# Side-chain changes in a minibinder against an MmcQ-like protein

The target was an MmcQ-like protein from the Terrabacteria group. Its binding site spanned several β-strands and the loops around them, combining hydrophobic surface with charged side chains.

Target sequence: MSNHVDYAQARSYCLSLDDVIEDYPFGIEPLVFKIGDERGKMFALLVRSEPAQISLKCDPDRAEMLREQYPAITAGYHLNKRHWNTIVLDGSVPDEECLALIAHSYDLVRPKRRKA

The binder was a 67-residue miniprotein with three helices.

Starting sequence: QSDLDYAIGRFFHILERAKRNRKLDPEEFKRRLRNLRDFVYIVGDDVDPEVLEKFKKLLKEMEALDQ

Predicted complex (target, then binder):
């Protein structure tokens, strides 16, 4: 087990969240995590590079602050830059924060239940 | 650039090849059309509009060729 969140740990954490499924909508990489069901949308894209990279949705103000704080966090290229960051999982972003950012993205995307 | 940029370019190339080879490999064509539909649904709201329009144009072309 590595000293920091890596590809396998990020994948495992994403899958531990309620109603998450993994998919390859590009046919192959990246691995995409979405909330499965009638309205599921993606909340994480995971690339098996060295180091691995994960793109996560984030509140726009928080996303900007994170990019200022961490060289390993950049705007999601080809994604809506106000809402998406990419994190290089090189250990420079603390593990607790990486997992919290995954949870944050999940929470932003998960459906809010209402009567049909 | 980013690994996502590479993935987007690779995916577009795969789809164009499946379209060109539709008659030679119709099952691959159908599989890639499903992939493209999934991409637009899952990823579309979150990619740059220019990227989305490129893939939507290809989707229309492939759907017109679908039996």
């Amino acid at each position: 087990m590595s000293n920091h969140v890596d590809y396998a740990q990020a994948r495992s954490y994403c899958l531990s969240l309620d109603d998450v499924i993994e998919d390859y909508p590009f046919g192959i990489e990246p691995l995409v995590f979405k909330i499965g069901d009638e309205r599921g949308k993606m909340f994480a894209l995971l690339v098996r590079s060295e180091p691995a990279q994960i793109s996560l949705k984030c509140d726009p103000d928080r996303a900007e602050m994170l990019r200022e704080q961490y060289p390993a966090i950049t705007a999601g290229y080809h994604l809506n830059k106000r809402h998406w960051n990419t994190i290089v999982l090189d250990g420079s972003v603390p593990d607790e924060e990486c997992l919290a950012l995954i949870a944050h993205s999940y929470d932003l995307v998960r459906p809010k239940r209402r009567k049909a | 650039q980013s690994d996502l940029d590479y993935a987007i370019g690779r995916f577009f190339h795969i789809l164009e090849r499946a379209k060109r080879n539709r008659k030679l490999d119709p099952e691959e064509f159908k599989r890639r059309l499903r992939n493209l539909r999934d991409f637009v649904y899952i990823v579309g709201d979150d990619v740059d509009p220019e990227v989305l329009e490129k893939f939507k144009k290809l989707l229309k072309e492939m759907e017109a060729l679908d039996q």

All structures and binding effects described here were inferred by computation, not observed in experiments.

In the starting model, the binder's first helix lay against target residues including F26, Y77, H78 and L79. Its second helix covered target P25, F26 and M42 and reached toward the charged D23, K34 and K41. The binder loop after that helix ran alongside target H78. Each candidate carried one mutation and was compared with the parent sequence, meaning the best design up to that point.

1. D48E lengthened an acidic residue in the binder loop, where D48 rested against target H78 and shared a backbone hydrogen bond with it. Benchmarked against the parent sequence, the variant ranked about equally for predicted binding and was not kept. E48 preserved those contacts and added a salt bridge to target K81, while binder D46 gained one to target K57. Binder R10 and Y41, however, lost hydrogen bonds to the target backbone, so gains and losses may have cancelled.

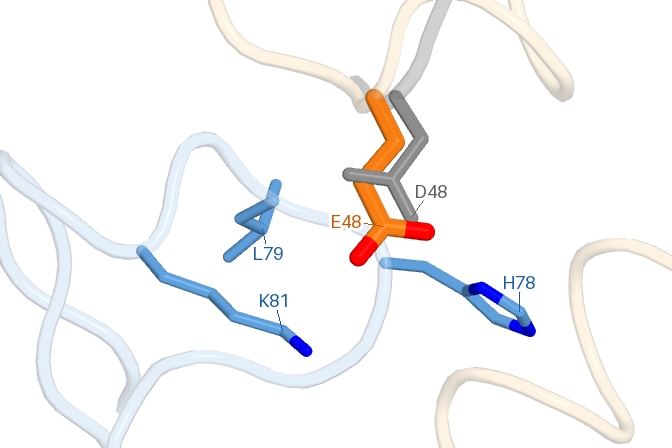
D48E beside target H78, L79 and K81, with the old side chain in gray, the new one in orange and target residues in blue. Only one of the repeated predictions is pictured each time, with dashes for its possible hydrogen bonds; the discussion ignores those that don't recur across predictions.

2. D5Y put an aromatic ring in the first helix, where D5 lay against target Y77 and H78 and hydrogen-bonded to the latter. With this mutation, the binder was predicted to bind less readily. The model gave no reliable arrangement from which to read new contacts. Plausibly, a bulky tyrosine could not reproduce the close polar interaction of the small carboxylate.

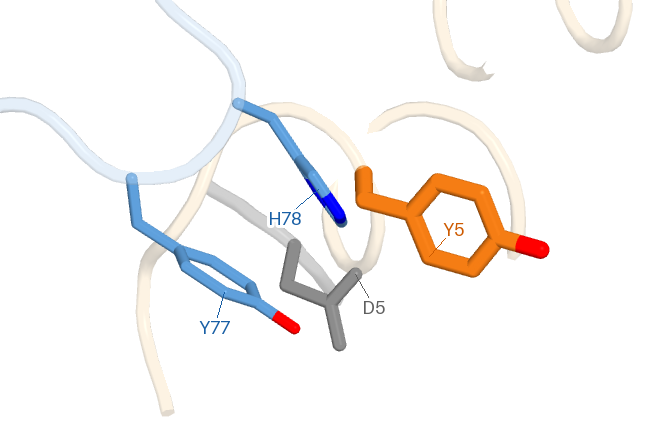
D5Y shown with target Y77 and H78.

3. D38K reversed a charge in the second helix, where D38 sat near another negative side chain, target D23. Relative to the parent sequence, the mutation seemed to favor complex formation in the predictions. K38 formed a salt bridge with target D23 and packed against both it and P25, although binder R10 lost a hydrogen bond to the backbone of target E29. Turning repulsion into attraction was the likely benefit, and D38K was carried forward.

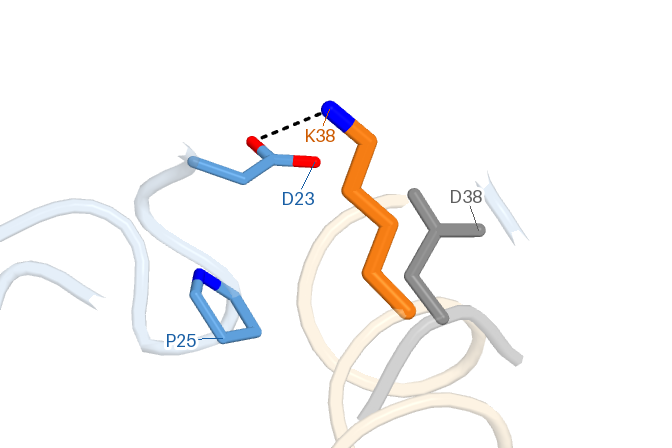
D38K shown with target D23 and P25.

4. V43W greatly enlarged a second-helix valine that nestled against target P25, F26 and M42. Its computed effect was to weaken binding sharply. The variant could not be placed with confidence. Tryptophan is hydrophobic like these neighbors, but its double ring probably needed far more room than the site offered.

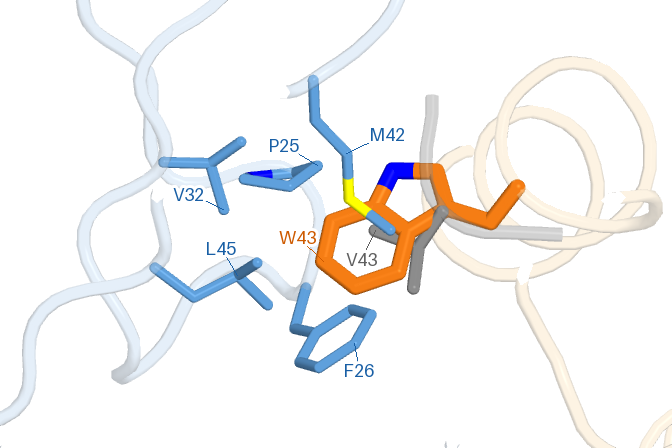
V43W among target P25, F26, V32, M42 and L45.

5. D46S removed a charge at the end of the second helix. D46 had touched target M42 and W84, hydrogen-bonded to W84, and paired its backbone with that of target N80. Against the parent sequence, the variant ranked about level for predicted binding and was set aside. S46 retained the backbone bond and the packing against W84, which may explain the tolerance. Elsewhere, binder A7 reached target P30 and binder Y41 hydrogen-bonded to target R39, while binder I8 left target F26.

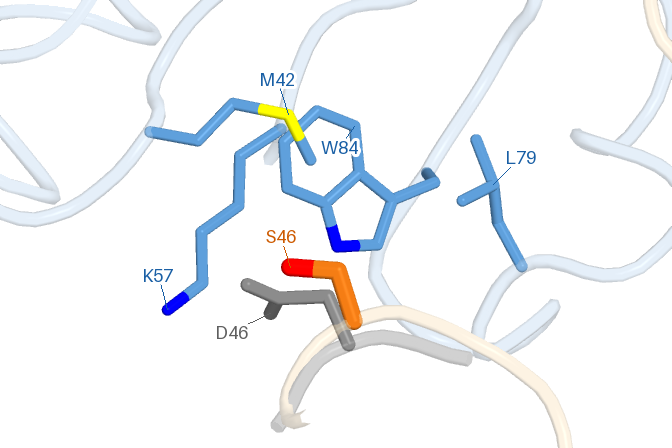
D46S shown with target M42, K57, L79 and W84.

6. V43I added a single carbon to the binder valine facing target P25, F26 and M42. So modified, the binder was expected to engage the target less readily. I43 touched the same residues, so the contacts alone did not explain the decline. Together with the tryptophan result, it suggested a space with little room to spare.

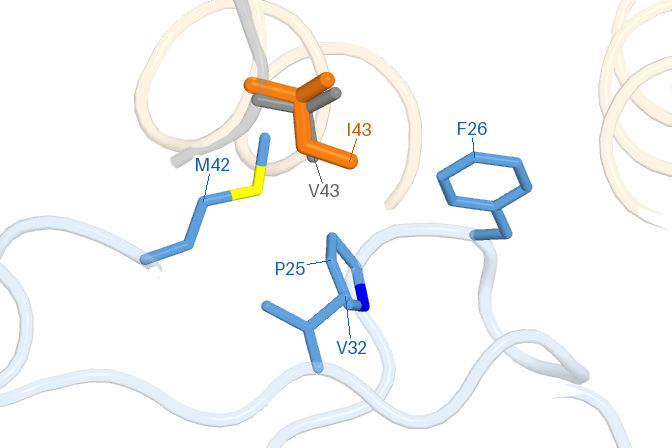
V43I among target P25, F26, V32 and M42.

7. N35E introduced a negative charge in the second helix, where N35 leaned on target F26. Compared with the parent sequence, the mutation appeared to disfavor the modelled complex. No dependable geometry emerged. One possible cost was holding a carboxylate, which prefers water, against a nonpolar ring.

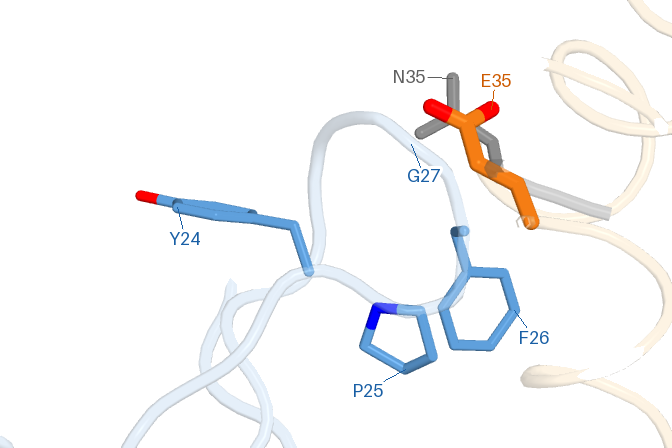
N35E beside target Y24, P25, F26 and G27.

8. V43L tried a differently branched side chain in place of the valine contacting target P25, F26 and M42. The predicted effect was weaker binding. L43 kept all of those partners, as isoleucine had. Since both modest enlargements hurt and tryptophan hurt much more, size seemed a likelier cause than branching.

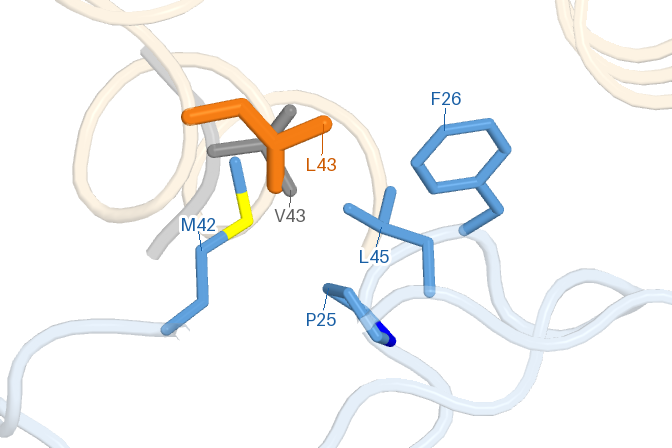
V43L among target P25, F26, M42 and L45.

9. V47W placed a large aromatic residue in the binder loop, where V47 only grazed target H78 and L79. Benchmarked against the parent sequence, this candidate ranked lower for computed binding. Its placement was too uncertain to assign contacts. The rigid indole may have been too bulky to fit between the binder and target loops.

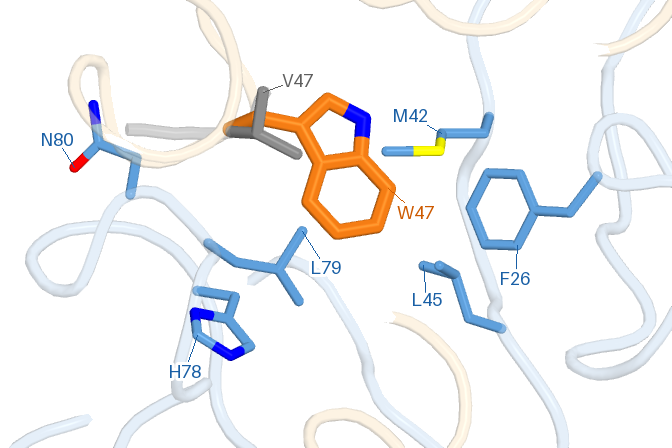
V47W shown with target F26, M42, L45, H78, L79 and N80.

10. K38M substituted an uncharged chain of similar length for the lysine that touched target P25 and formed a salt bridge with target D23. The binder was now predicted to bind less readily, and its bound position was unresolved. Methionine can pack but cannot form a salt bridge, so the result supported the idea that lysine's positive charge mattered, beyond simply removing the original aspartate.

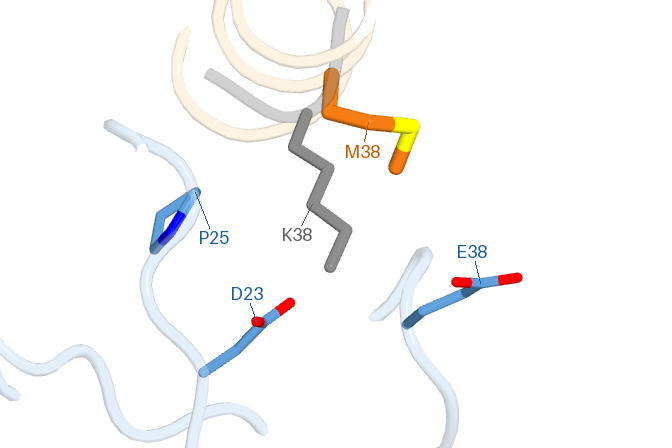
K38M shown with target D23, P25 and E38.

11. D46K reversed the charge of the binder aspartate that contacted target M42, N80 and W84. Relative to the parent sequence, the mutation was computed to disfavor complex formation strongly. No trustworthy bound structure was obtained. Because serine had been tolerated, loss of the acid alone was an unlikely cause. Lysine's length, or its positive charge near target K57, offered a better explanation.

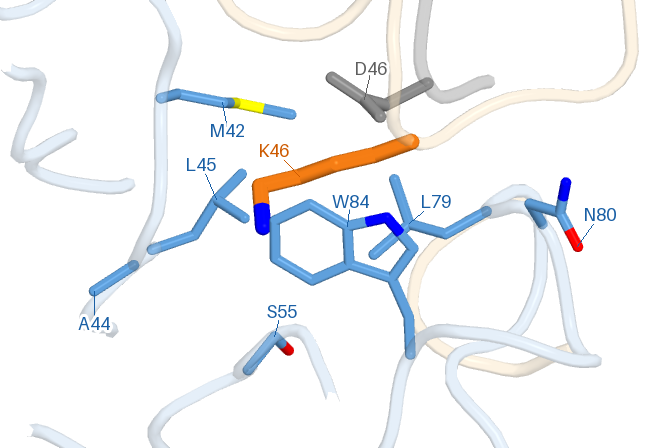
D46K laid onto the parent sequence's pose, with target M42, A44, L45, S55, L79, N80 and W84.

12. N35W exchanged the binder asparagine beside target F26 for an aromatic residue. Its effect in the predictions was to weaken binding. The model did not settle on a reliable pose, leaving no evidence that the rings stacked. Glutamate and tryptophan differ greatly in chemistry, yet both are larger than asparagine, so this position may have preferred a compact side chain.

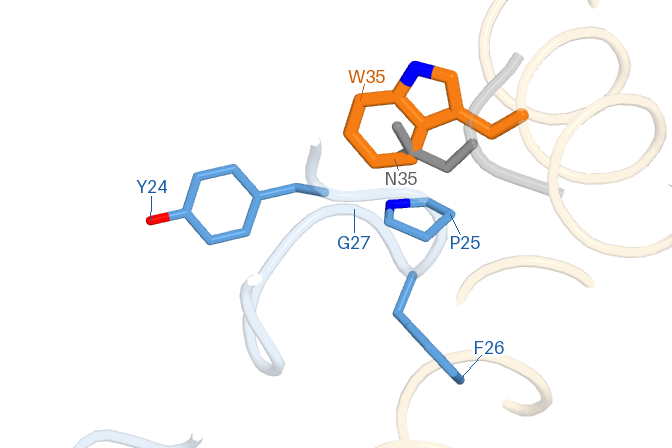
N35W beside target Y24, P25, F26 and G27.

13. L4F enlarged a first-helix leucine that, in the parent sequence, contacted target L45 and L79. The variant ranked about equally with that parent for predicted binding and was not retained. F4 kept these partners and also reached target F26 and H78, while binder A7 and R10 met target P30 and I28, respectively. Wider contact thus brought no clear advantage, and the contacts did not reveal why.

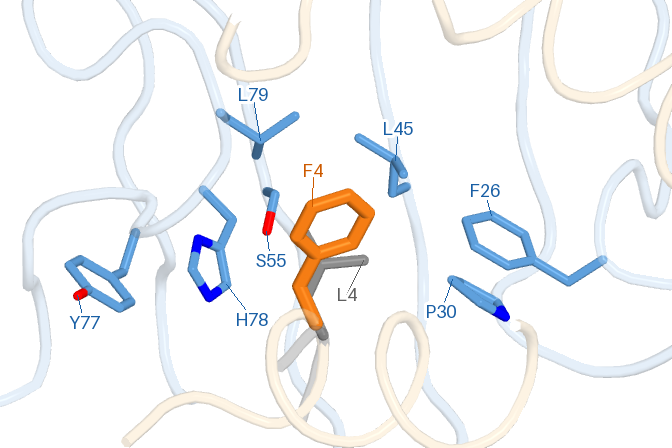
L4F among target F26, P30, L45, S55, Y77, H78 and L79.

14. F39L removed a second-helix aromatic ring that rested on target F26. With leucine there, the binder was expected to bind much as before, and the parent sequence stayed unchanged. L39 touched both P25 and F26 of the target. Among other shifts, binder L4 traded target L45 for F26 and H78, and binder K38 lost target P25. Hydrophobic contact seemed sufficient here, with or without a ring.

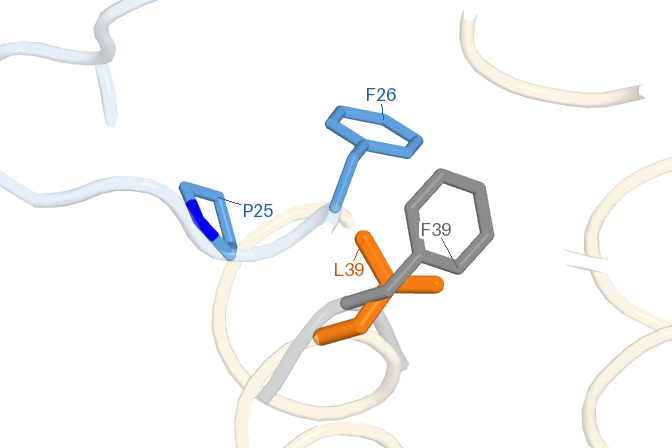
F39L shown with target P25 and F26.

15. V47L extended the binder loop valine that made only glancing contact with target H78 and L79. Relative to the parent sequence, the mutation was predicted to favor complex formation greatly, and it joined D38K in the new parent. L47 itself only brushed target H78, L79 and N80, so its direct contacts did not explain so large a gain. Elsewhere, binder D5 gained a hydrogen bond to the backbone of target Y77 and binder L4 reached target P30, while some packing was lost, including that of binder V43 with target P25. Leucine may have adjusted how the binder sat without imposing tryptophan's bulk.

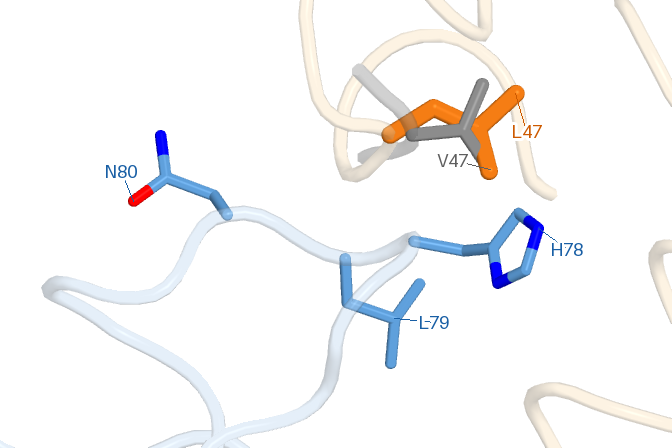
V47L beside target H78, L79 and N80.

16. I42Y replaced a second-helix isoleucine lying against target D23, K34 and M42. What this did to modelled binding was weaken it. Y42 hydrogen-bonded to target D23 and touched D23, P25 and K34, but no longer met M42. Binder N35 gained contact with target F26, while binder D3 and A7 lost target S49 and P30, respectively. The new hydrogen bond apparently did not repay the disturbed packing.

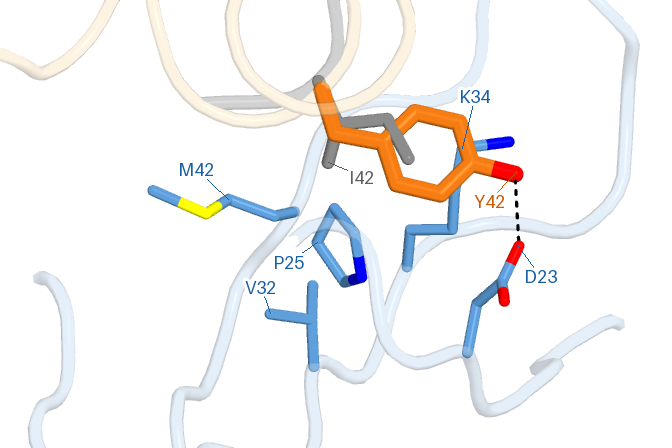
I42Y among target D23, P25, V32, K34 and M42.

17. L4F was applied to the D38K/V47L parent, in which L4 contacted target P30, L45, V47 and L79. Benchmarked against this sequence, the variant ranked far lower for predicted binding. F4 gained target F26 and H78 and lost target V47. Its neighbor, binder D5, lost hydrogen bonds to the backbone of target Y77 and H78, and binder I42 came away from target M42. A ring tolerated in candidate 13 may now have disrupted the fit that accompanied V47L.

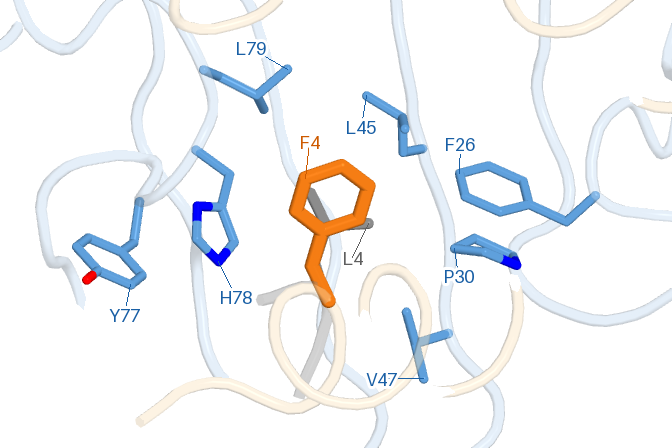
L4F among target F26, P30, L45, V47, Y77, H78 and L79.

18. D45G removed a second-helix side chain that formed a salt bridge with target K41. The resulting binder was predicted to bind about as readily as before, and the mutation was not kept. G45 made no persistent contact with the target. The bridge probably contributed little, as often happens when water competes for both charges.

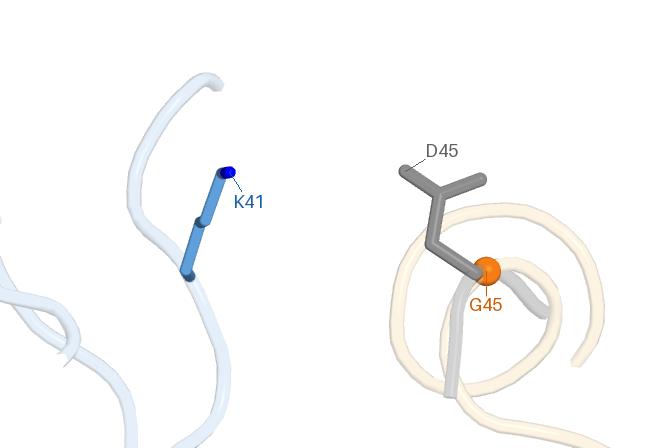
D45G shown with target K41.

19. D48E was applied to the D38K/V47L parent, where D48 held target H78 only through a backbone hydrogen bond. Relative to that sequence, the mutation seemed to favor the computed complex, and it was carried forward. E48 kept that bond, packed against target N80, and engaged target K81 through both a salt bridge and a hydrogen bond to its backbone. Binder D5 also gained contact with target G76. Glutamate's extra reach likely helped, and unlike in candidate 1, no contacts were lost elsewhere.

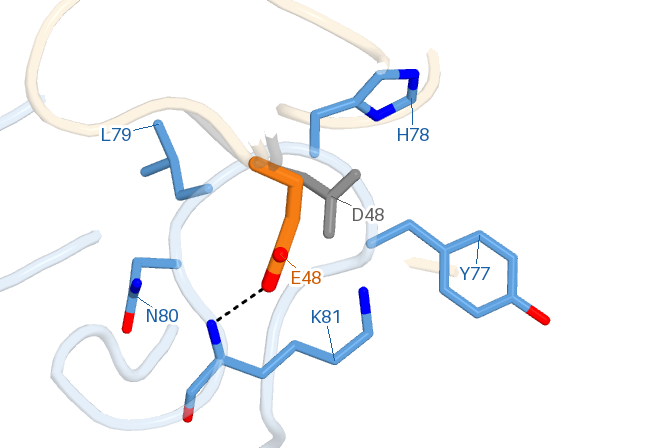
D48E beside target Y77, H78, L79, N80 and K81.

The best design overall was D38K/V47L/D48E. It ranked far above the starting sequence for predicted binding, and its interface was modelled with confidence.

Final sequence: QSDLDYAIGRFFHILERAKRNRKLDPEEFKRRLRNLRKFVYIVGDDLEPEVLEKFKKLLKEMEALDQ

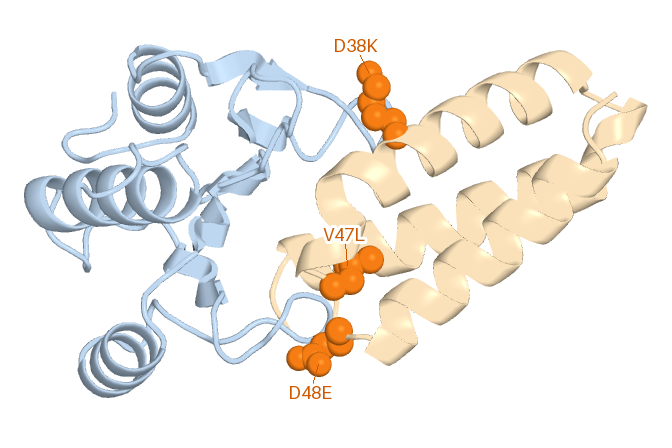
The whole final complex, with the target in pale blue, the binder in pale orange and the D38K/V47L/D48E side chains as orange spheres.

The predictions favored moderately sized hydrophobic side chains across this site. Binder L4 lay against target P30, L45, V47 and L79, binder I42 and V43 covered target M42, and binder I8, F11 and F39 gathered around target F26. On the binder, position 39 accepted leucine as well as phenylalanine, position 43 did best with valine, and position 47 did much better with leucine than with valine.

Around that packing, they favored well-matched polar groups: lysine at binder position 38 opposite target D23, aspartate at 5 against target Y77 and H78, and, once binder L47 was present, glutamate at 48 reaching target K81. Binder positions 46 and 48 also paired their backbones with target N80 and H78, and a short aspartate or serine served at 46. The salt bridge from binder D45 appeared dispensable.

The changes predicted to do most harm were tryptophan at binder position 43, lysine at 46, and phenylalanine at 4 alongside L47. The predictions also argued against tyrosine at 5 or 42, tryptophan at 35 or 47, glutamate at 35, even modest enlargement at 43, and giving up the positive charge at 38. Because L4F and D48E each fared differently in different parents, these preferences applied most safely to the sequence in which they were seen.